Interviewer: The starting design is an antibody Fv against a sporulation protein from Clostridia.

The target is: MREIVRDTALELELPAYVVYDMPHIELDGDRRILFERHHGILEYNDTRICIAARDTVVCIDGSGLRLCAMNATELSVAGEIESIVFEKRKSGG

The antibody is: VH: EVQLVESGGGLVQPGGSLRLSCAASGFTFSRYAMHWVRQAPGKGLEWVGWILADLGFTNYADSVKGRFTISADTSKNTAYLQMNSLRAEDTAVYYCARGDGDDGLLYAPNTPFGYWGQGTLVTVSS VL: DIQMTQSPSSLSASVGDRVTITCRASQDIYNDLAWYQQKPGKAPKLLIYSASSLESGVPSRFSGSGSGTDFTLTISSLQPEDFATYYCQQYDSDPYTFGQGTKVEIK

Predicted starting complex, target first:
């Protein structure tokens, strides 16, 4: 009868980034980024990587930038990170 | 115009191997997530795996992991599905498909499949 | 793995009928839901993406709705060319799973 009750309780305990499908980012100093909940890549070279999320774009500038790992939802960037800038995503909608 | 053409299907015995090709035209396939999807006769659709050829990443469904390998030859604009240790349950029509993002998005496996090839039949039986 | 459950498995309808097919995800997939049409011997054709966005060239009698876990495909006035099997698919995360399909047959 009440799988709906269990689902509601789980929903109330979810972190905000899961509820809104926002990226979750972990930094190991200025040398490595773990990026969870990506939606693909808009720009990729050794000085600039722009990663799309649902509502934001995260642009990383630096030197020696490279992807160390990637699956459909997570990616890892390594290199010398100089800046990280968040912009609103200009989806065609 | 975007086109995908699969080839290489046929009859093979259990335990055998077969290599399928997905020839792409009208776009540079290595900038997109290219998928393999299969459909057993009279059954539904099952995703098999994807490749991001420019970046060198792949992923596979658990049912084929360790037995199937997706690869690419960027000079021929062609993806491949190497199928080893084939089983009767691998019998299916195999499609390749392109994942389509919007607004210049590339390298995005989590996208709908906007273009499909015609499919190629693989039959695994004694 | 995200399970996708379609309902009904099959239905019979007449030309001009309004047809509704539902799809339920086992977890929140936001709006990362596509609908495909497949005719016998043919590849699937994308109809709807992002739960409610109509693919270019698809007739406006097709519409999609829903978000989260519950999704609906509606054909407002069934045409002879709409007799086919319809699949939902989540593309929120791999493995990208499809519903079992809904066969729409002529009555």
């Amino acid at each position: 009868m009440r799988e709906i009750v269990r689902d509601t309780a789980l929903e109330l305990e979810l972190p905000a980034y899961v509820v809104y499908d926002m990226p979750h980012i972990e930094l190991d100093g200025d040398r490595r980024i773990l990026f969870e909940r990506h939606h693909g890549i808009l720009e990729y070279n050794d000085t600039r990587i722009c990663i799309a999320a649902r509502d934001t774009v995260v642009c990383i500038d630096g030197s020696g930038l490279r992807l160390c790992a990637m699956n459909a939802t997570e990616l890892s960037v390594a290199g010398e990170i100089e800046s990280i800038v968040f912009e609103k995503r200009k989806s065609g909608g | 115009e975007v086109q995908l053409v699969e080839s290489g299907g046929g009859l093979v015995q259990p335990g055998g191997s077969l290599r399928l090709s997905c020839a792409a035209s009208g776009f540079t396939f290595s900038r997109y997530a290219m998928h393999w999807v299969r459909q057993a006769p009279g059954k539904g659709l099952e995703w098999v795996g994807w490749i991001l050829a420019d970046l060198g990443f792949t992923n596979y469904a658990d049912s084929v992991k360790g037995r199937f390998t997706i690869s690419a030859d960027t000079s021929k604009n062609t993806a491949y599905l190497q199928m080893n240790s084939l089983r009767a349950e691998d019998t299916a029509v195999y499609y390749c498909a392109r994942g389509d993002g919007d607004d210049g998005l590339l390298y995005a496996p989590n996208t709908p499949f906007g273009y499909w090839g015609q499919g190629t039949l693989v039959t695994v039986s004694s | 793995d995200i399970q996708m459950t379609q309902s009904p498995s099959s239905l019979s309808a007449s030309v001009g009928d309004r047809v509704t097919i539902t799809c339920r995800a086992s977890q929140d997939i936001y709006n990362d839901l596509a609908w495909y049409q497949q005719k016998p011997g043919k590849a699937p054709k994308l109809l709807i993406y992002s739960a409610s966005s109509l693919e270019s060239g698809v007739p406006s009698r097709f519409s999609g709705s829903g978000s989260g876990t519950d999704f609906t495909l509606t054909i407002s006035s069934l045409q002879p060319e709409d007799f086919a099997t319809y699949y939902c698919q989540q593309y929120d995360s791999d493995p990208y799973t499809f519903g079992q399909g809904t066969k729409v047959e002529i009555k």

With residues numbered sequentially along each chain, how does it sit?

Designer: All structures and binding effects here are computed, with none measured in a laboratory. CDR-H3 lies along the target's H39 to Y44 strand, where heavy-chain L105 covers H39, G40 and L42, and L106 pairs backbones with I41. Heavy-chain N110 hydrogen-bonds to the backbone of target A72. In CDR-H2, heavy-chain L55 and F57 rest against target Y44, L67, A69 and M70, while light-chain Y30 reaches target V18, D21, R37 and R54.

Interviewer: What happens with heavy-chain F57->L + L105->I?

Designer: This variant is predicted to weaken binding. L57 still meets target A69 and M70, but I105 loses target H39. A smaller side chain at 57 or earlier branching at 105 could fit less well, and the pair doesn't separate them.

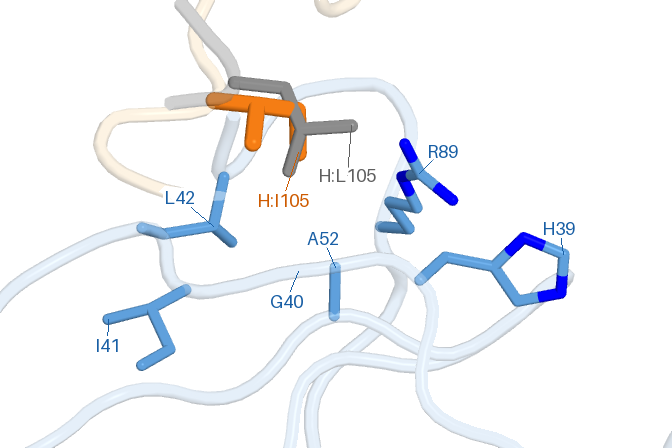
Heavy-chain L105->I beside target H39, G40 and L42, with the old side chain gray, the new one orange and target residues blue. In every panel, a dashed line is a polar contact in that particular model; the description keeps to bonds found in a majority of the models.

Interviewer: And heavy-chain N110->P?

Designer: It is expected to reduce affinity. Proline touches target N71 and A72 but cannot donate asparagine's hydrogen bond to the A72 backbone, and the pose shifts. Its rigid ring may also constrain CDR-H3.

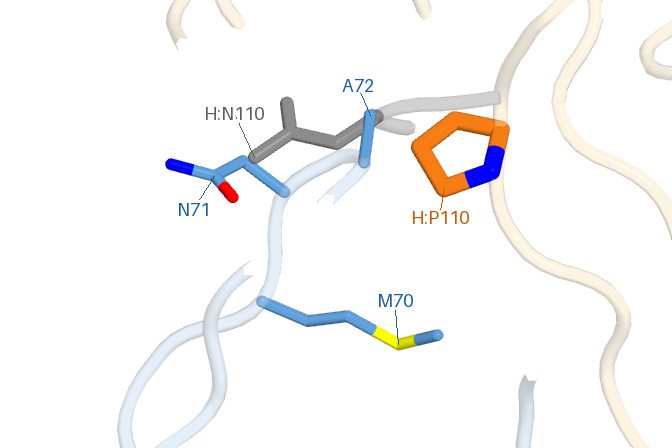
Heavy-chain N110->P near target M70, N71 and A72, with the old binder laid onto the new pose.

Interviewer: What about heavy-chain G101->N + D103->E, both in CDR-H3?

Designer: That is expected to be a stronger binder, and it becomes the working design. Neither position touches the target consistently, before or after. Nearby, heavy-chain Y107 gains a backbone hydrogen bond with target I41 and contact with Y44, although heavy-chain D102 loses its salt bridge to target R89. The pair may act indirectly, through loop shape.

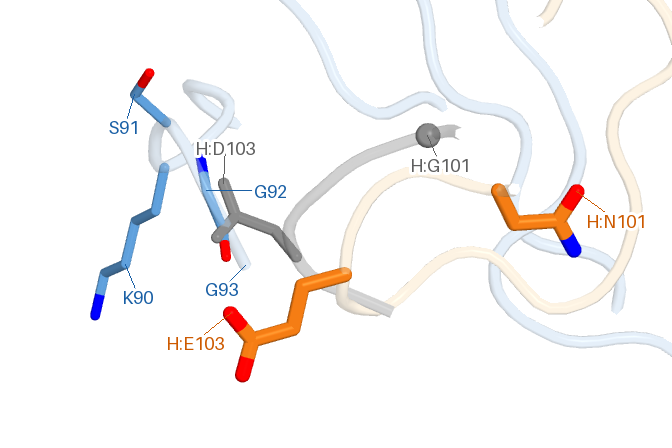
Heavy-chain G101->N + D103->E, with target K90, S91, G92 and G93.

Interviewer: How does heavy-chain L55->I + light-chain D28->N compare?

Designer: Predicted binding is essentially unchanged, so the working design stays. Isoleucine keeps target Y44 but loses L67, and the heavy-chain D102 salt bridge to target R89 returns. Light-chain 28, in CDR-L1, has no lasting contact in either form.

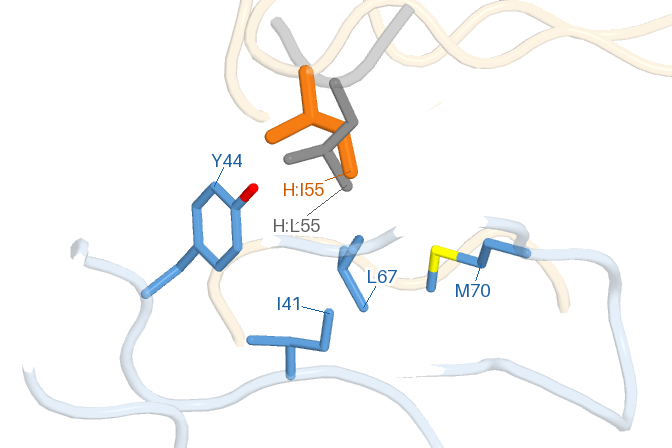
Heavy-chain L55->I among target I41, Y44, L67 and M70.

Interviewer: Suppose we take heavy-chain L105->M.

Designer: The substitution is predicted to strengthen binding and is carried forward. Leucine in the working design reaches only target G40 and L42, whereas methionine adds H39, I41 and A52. Neighboring heavy-chain L106 also picks up target L42 and Y44. A long, flexible, unbranched side chain probably follows this strand surface more closely.

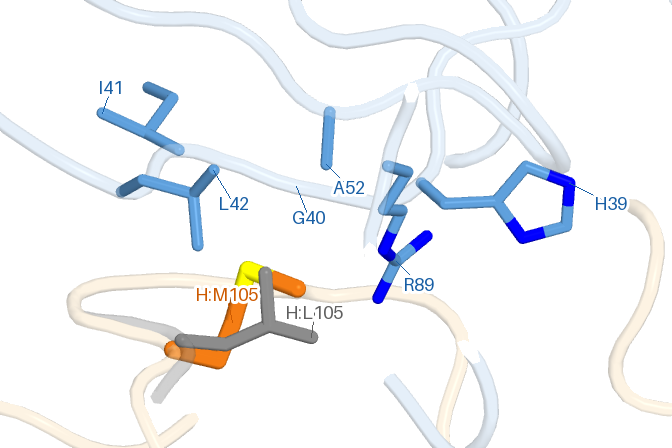
Heavy-chain L105->M with target H39, G40, I41, L42 and A52.

Interviewer: What comes of heavy-chain A108->V + light-chain D94->G?

Designer: It is expected to be a much weaker binder. In the working design, A108 only grazes target H39 and G40, while D94, in CDR-L3, hydrogen-bonds to the backbone of target A72. The variant can't be placed reliably, so its contacts are unknown. Valine might crowd the strand, and glycine removes the side chain beside A72.

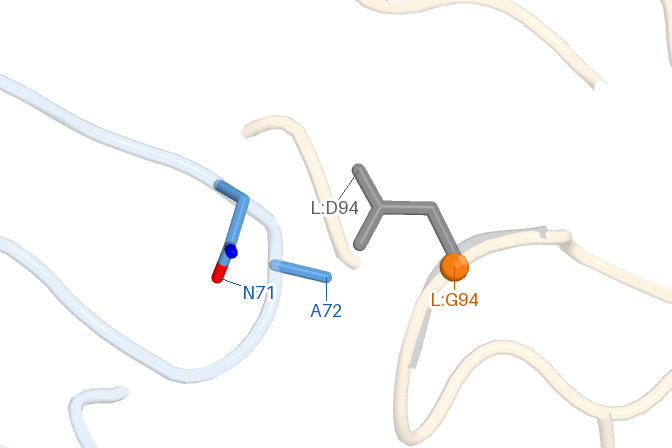
Light-chain D94->G near target N71 and A72, with the variant laid onto the earlier design's pose.

Interviewer: And light-chain D94->E alone?

Designer: This is expected to enhance affinity, and it joins the working design. Glutamate preserves the hydrogen bond to target A72's backbone and adds contact with N71. The charge is the same, so the extra reach plausibly suits this target loop.

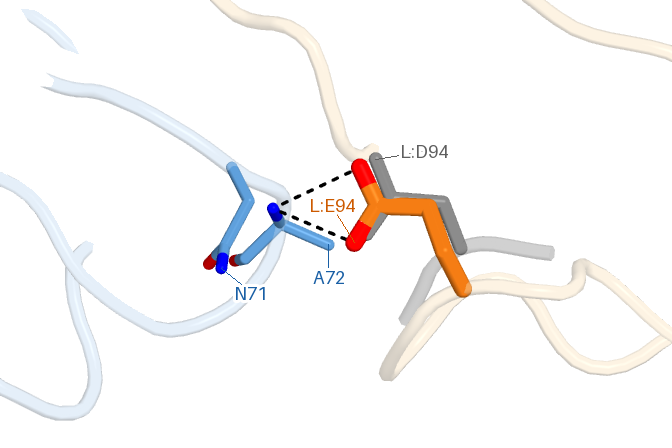
Light-chain D94->E beside target N71 and A72.

Interviewer: Where does heavy-chain L106->Y + N110->F leave us?

Designer: With a variant predicted to weaken binding sharply. Y106 retains the backbone pairing with target I41 but loses leucine's contacts with L42 and E43. By now N110 hydrogen-bonds to the backbones of both target H38 and A72, and phenylalanine touches those residues without bonding. Either loss could matter.

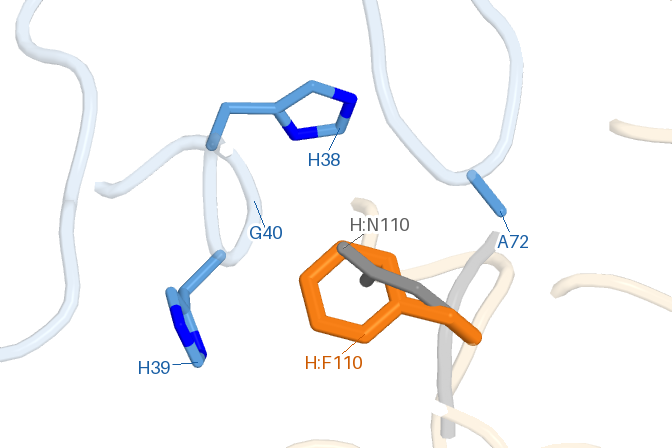
Heavy-chain N110->F with target H38, H39, G40 and A72.

Interviewer: What does heavy-chain N110->H do?

Designer: It is expected to reduce affinity. Histidine keeps the hydrogen bonds to target H38 and A72 and lies against H38 and H39 too, so the contacts don't explain the result. Asparagine's compact shape may matter as well as its bonding.

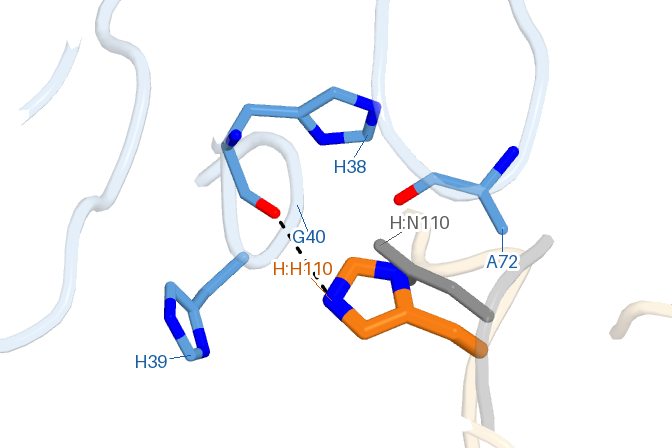
Heavy-chain N110->H with target H38, H39, G40 and A72.

Interviewer: Back in CDR-H2, what about heavy-chain F57->H?

Designer: Binding is predicted to weaken greatly. Phenylalanine in the working design spans target L67, C68, A69 and M70, while histidine reaches only A69 and M70. This largely nonpolar strand seems to suit a larger, hydrophobic ring.

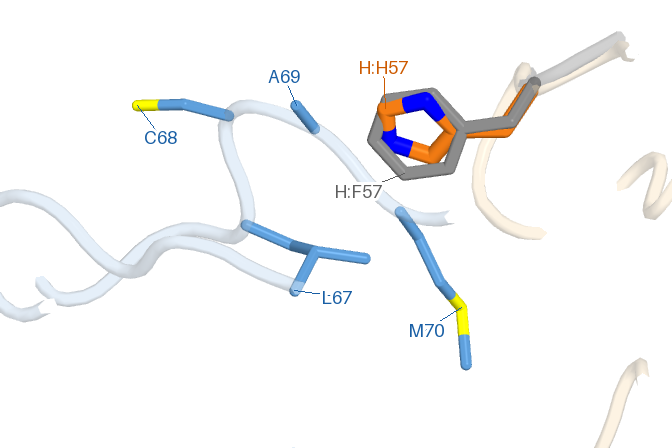
Heavy-chain F57->H against target L67, C68, A69 and M70.

Interviewer: How does heavy-chain M105->W fare?

Designer: A much weaker binder is expected. Tryptophan keeps target L42 and A52 and reaches R89, but gives up H39, G40 and I41. Heavy-chain L106 and Y107 lose contacts too, suggesting that the rigid bulk disturbs the loop's fit along the strand.

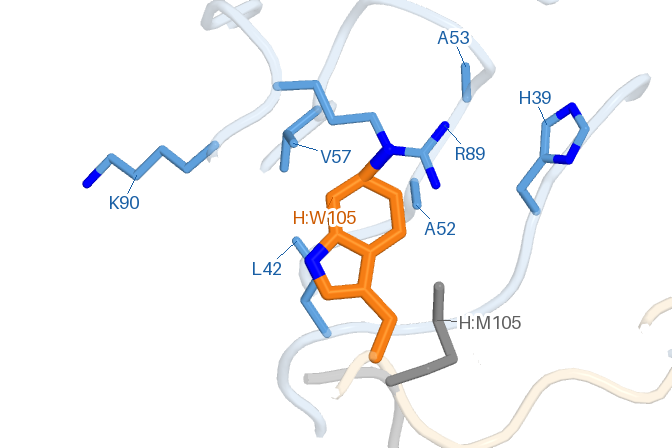
Heavy-chain M105->W with target H39, L42, A52 and R89.

Interviewer: And heavy-chain A108->Y?

Designer: That is expected to reduce affinity substantially. Tyrosine turns alanine's glancing touch into contact with target H38, H39 and G40, including a hydrogen bond to H39. However, heavy-chain P109 loses target H38 and M70, and N110 loses its bond to H38. The ring appears to make its contacts at its neighbors' expense.

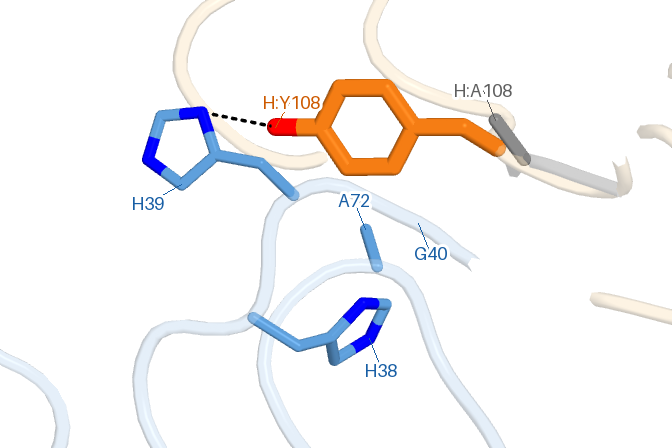
Heavy-chain A108->Y with target H38, H39, G40 and A72.

Interviewer: What follows from heavy-chain N110->A + light-chain E94->N?

Designer: Together they are predicted to weaken binding markedly. A110 still touches target A72 but makes no hydrogen bond to it or to H38. N94 keeps its bond to the A72 backbone but no longer nestles against N71 and A72. Both loosen the hold on this loop, so neither can be singled out.

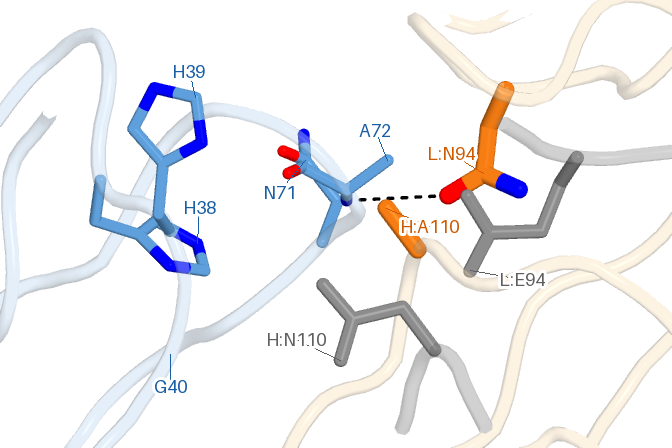
Heavy-chain N110->A + light-chain E94->N, with target H38, N71 and A72.

Interviewer: Consider heavy-chain A108->D + light-chain D32->W.

Designer: This variant is expected to be a far weaker binder. D108 presses against target G40, and W32, in CDR-L1, meets target H39, which the aspartate only brushed. Meanwhile heavy-chain M105 loses H39 and N110 loses its bond to target H38. Crowding or a poorly solvated charge could be responsible.

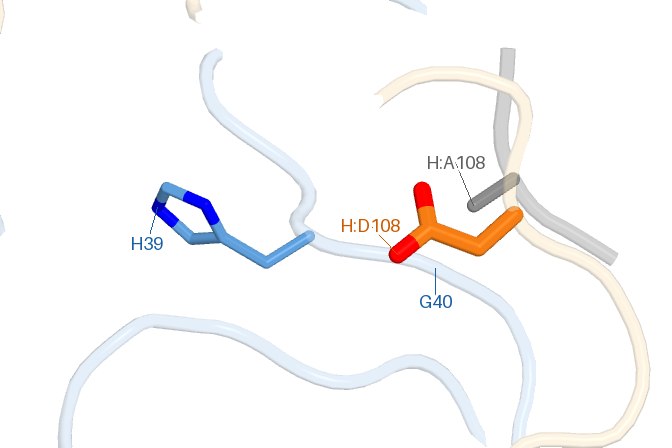
Heavy-chain A108->D beside target H39 and G40.

Interviewer: What is the effect of heavy-chain Y107->V?

Designer: It is predicted to weaken binding. The backbone hydrogen bond to target I41 survives, but valine loses tyrosine's side-chain contact with I41 and Y44. The ring apparently adds something that backbone pairing alone cannot supply.

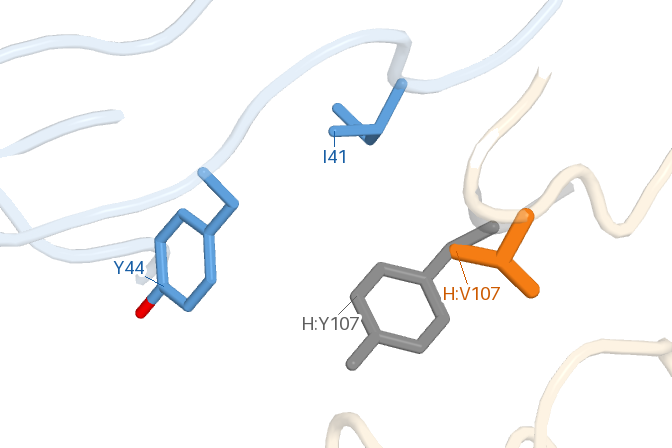
Heavy-chain Y107->V with target I41 and Y44.

Interviewer: What about light-chain E94->I + Y96->L, both in CDR-L3?

Designer: The pair is expected to reduce affinity severely. Isoleucine touches target A72 but loses glutamate's hydrogen bond and its contact with N71. L96 no longer reaches A72 as tyrosine does, and heavy-chain N110 loses its bond to target H38. That suggests the target loop needs both polar partners and close cover.

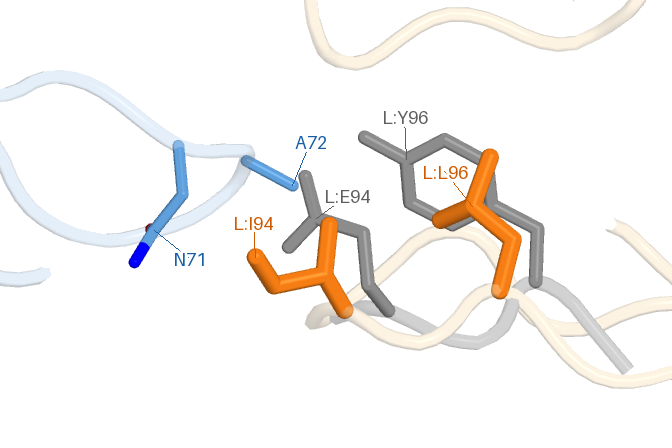
Light-chain E94->I + Y96->L near target N71 and A72.

Interviewer: And heavy-chain M105->L + A108->S?

Designer: Weaker binding is predicted. Leucine retreats to target G40 and L42, serine skims H39 and G40 much as alanine does, and heavy-chain N110 loses its bond to target H38. This agrees with the earlier preference for methionine, though serine's own effect is unresolved.

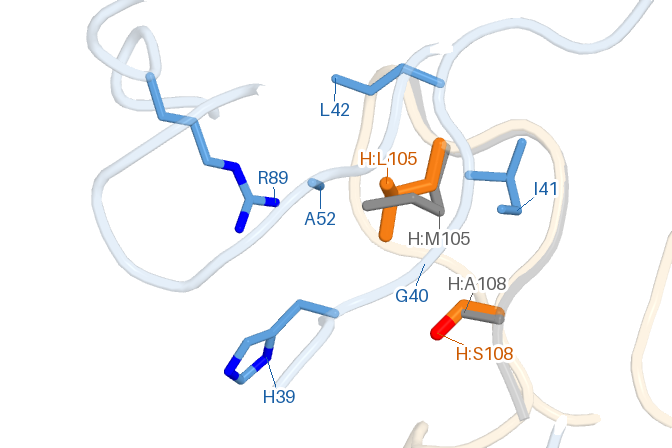
Heavy-chain M105->L + A108->S, with target H39, G40, I41, L42 and A52.

Interviewer: Which design is best overall?

Designer: The one carrying heavy-chain G101->N + D103->E + L105->M and light-chain D94->E. It is expected to be a much stronger binder than the start, and its interface is modelled with confidence.

Its sequence is: VH: EVQLVESGGGLVQPGGSLRLSCAASGFTFSRYAMHWVRQAPGKGLEWVGWILADLGFTNYADSVKGRFTISADTSKNTAYLQMNSLRAEDTAVYYCARGDNDEGMLYAPNTPFGYWGQGTLVTVSS VL: DIQMTQSPSSLSASVGDRVTITCRASQDIYNDLAWYQQKPGKAPKLLIYSASSLESGVPSRFSGSGSGTDFTLTISSLQPEDFATYYCQQYDSEPYTFGQGTKVEIK

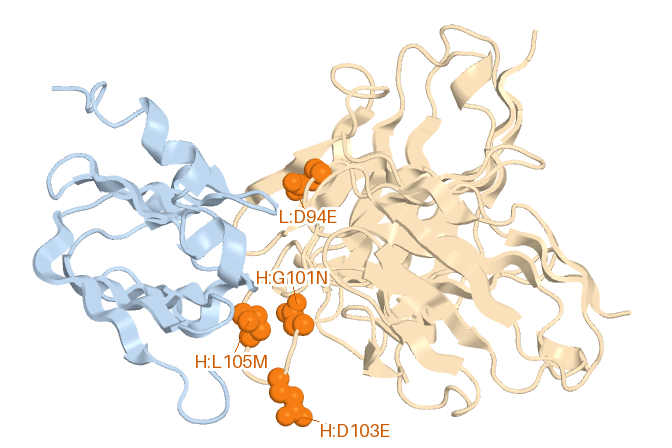
The whole final complex, with the target pale blue, the binder pale orange and side chains that differ from the start as orange spheres.

Interviewer: So what does this target want from a binder?

Designer: The predictions favor a CDR-H3 that hugs the target's H39 to Y44 strand, with heavy-chain L106 and Y107 pairing backbones with I41. They prefer flexible methionine at heavy-chain 105 to leucine or tryptophan, an aromatic ring at 107 to valine, and small alanine at 108, where every larger residue tried appears in a variant predicted to be weaker. Heavy-chain N101 and E103 are favored as a pair, perhaps for loop shape.

On the target's L67 to M70 strand, the predictions favor hydrophobic cover from heavy-chain F57, supported by L55. Around target A72, they favor compact, polar asparagine at heavy-chain 110, which also bonds to target H38, and glutamate at light-chain 94, with light-chain Y96 alongside. They argue against a polar ring at heavy-chain 57, proline or histidine at 110, and bulk at 105 or 108 that gains contacts while disrupting those of its neighbors.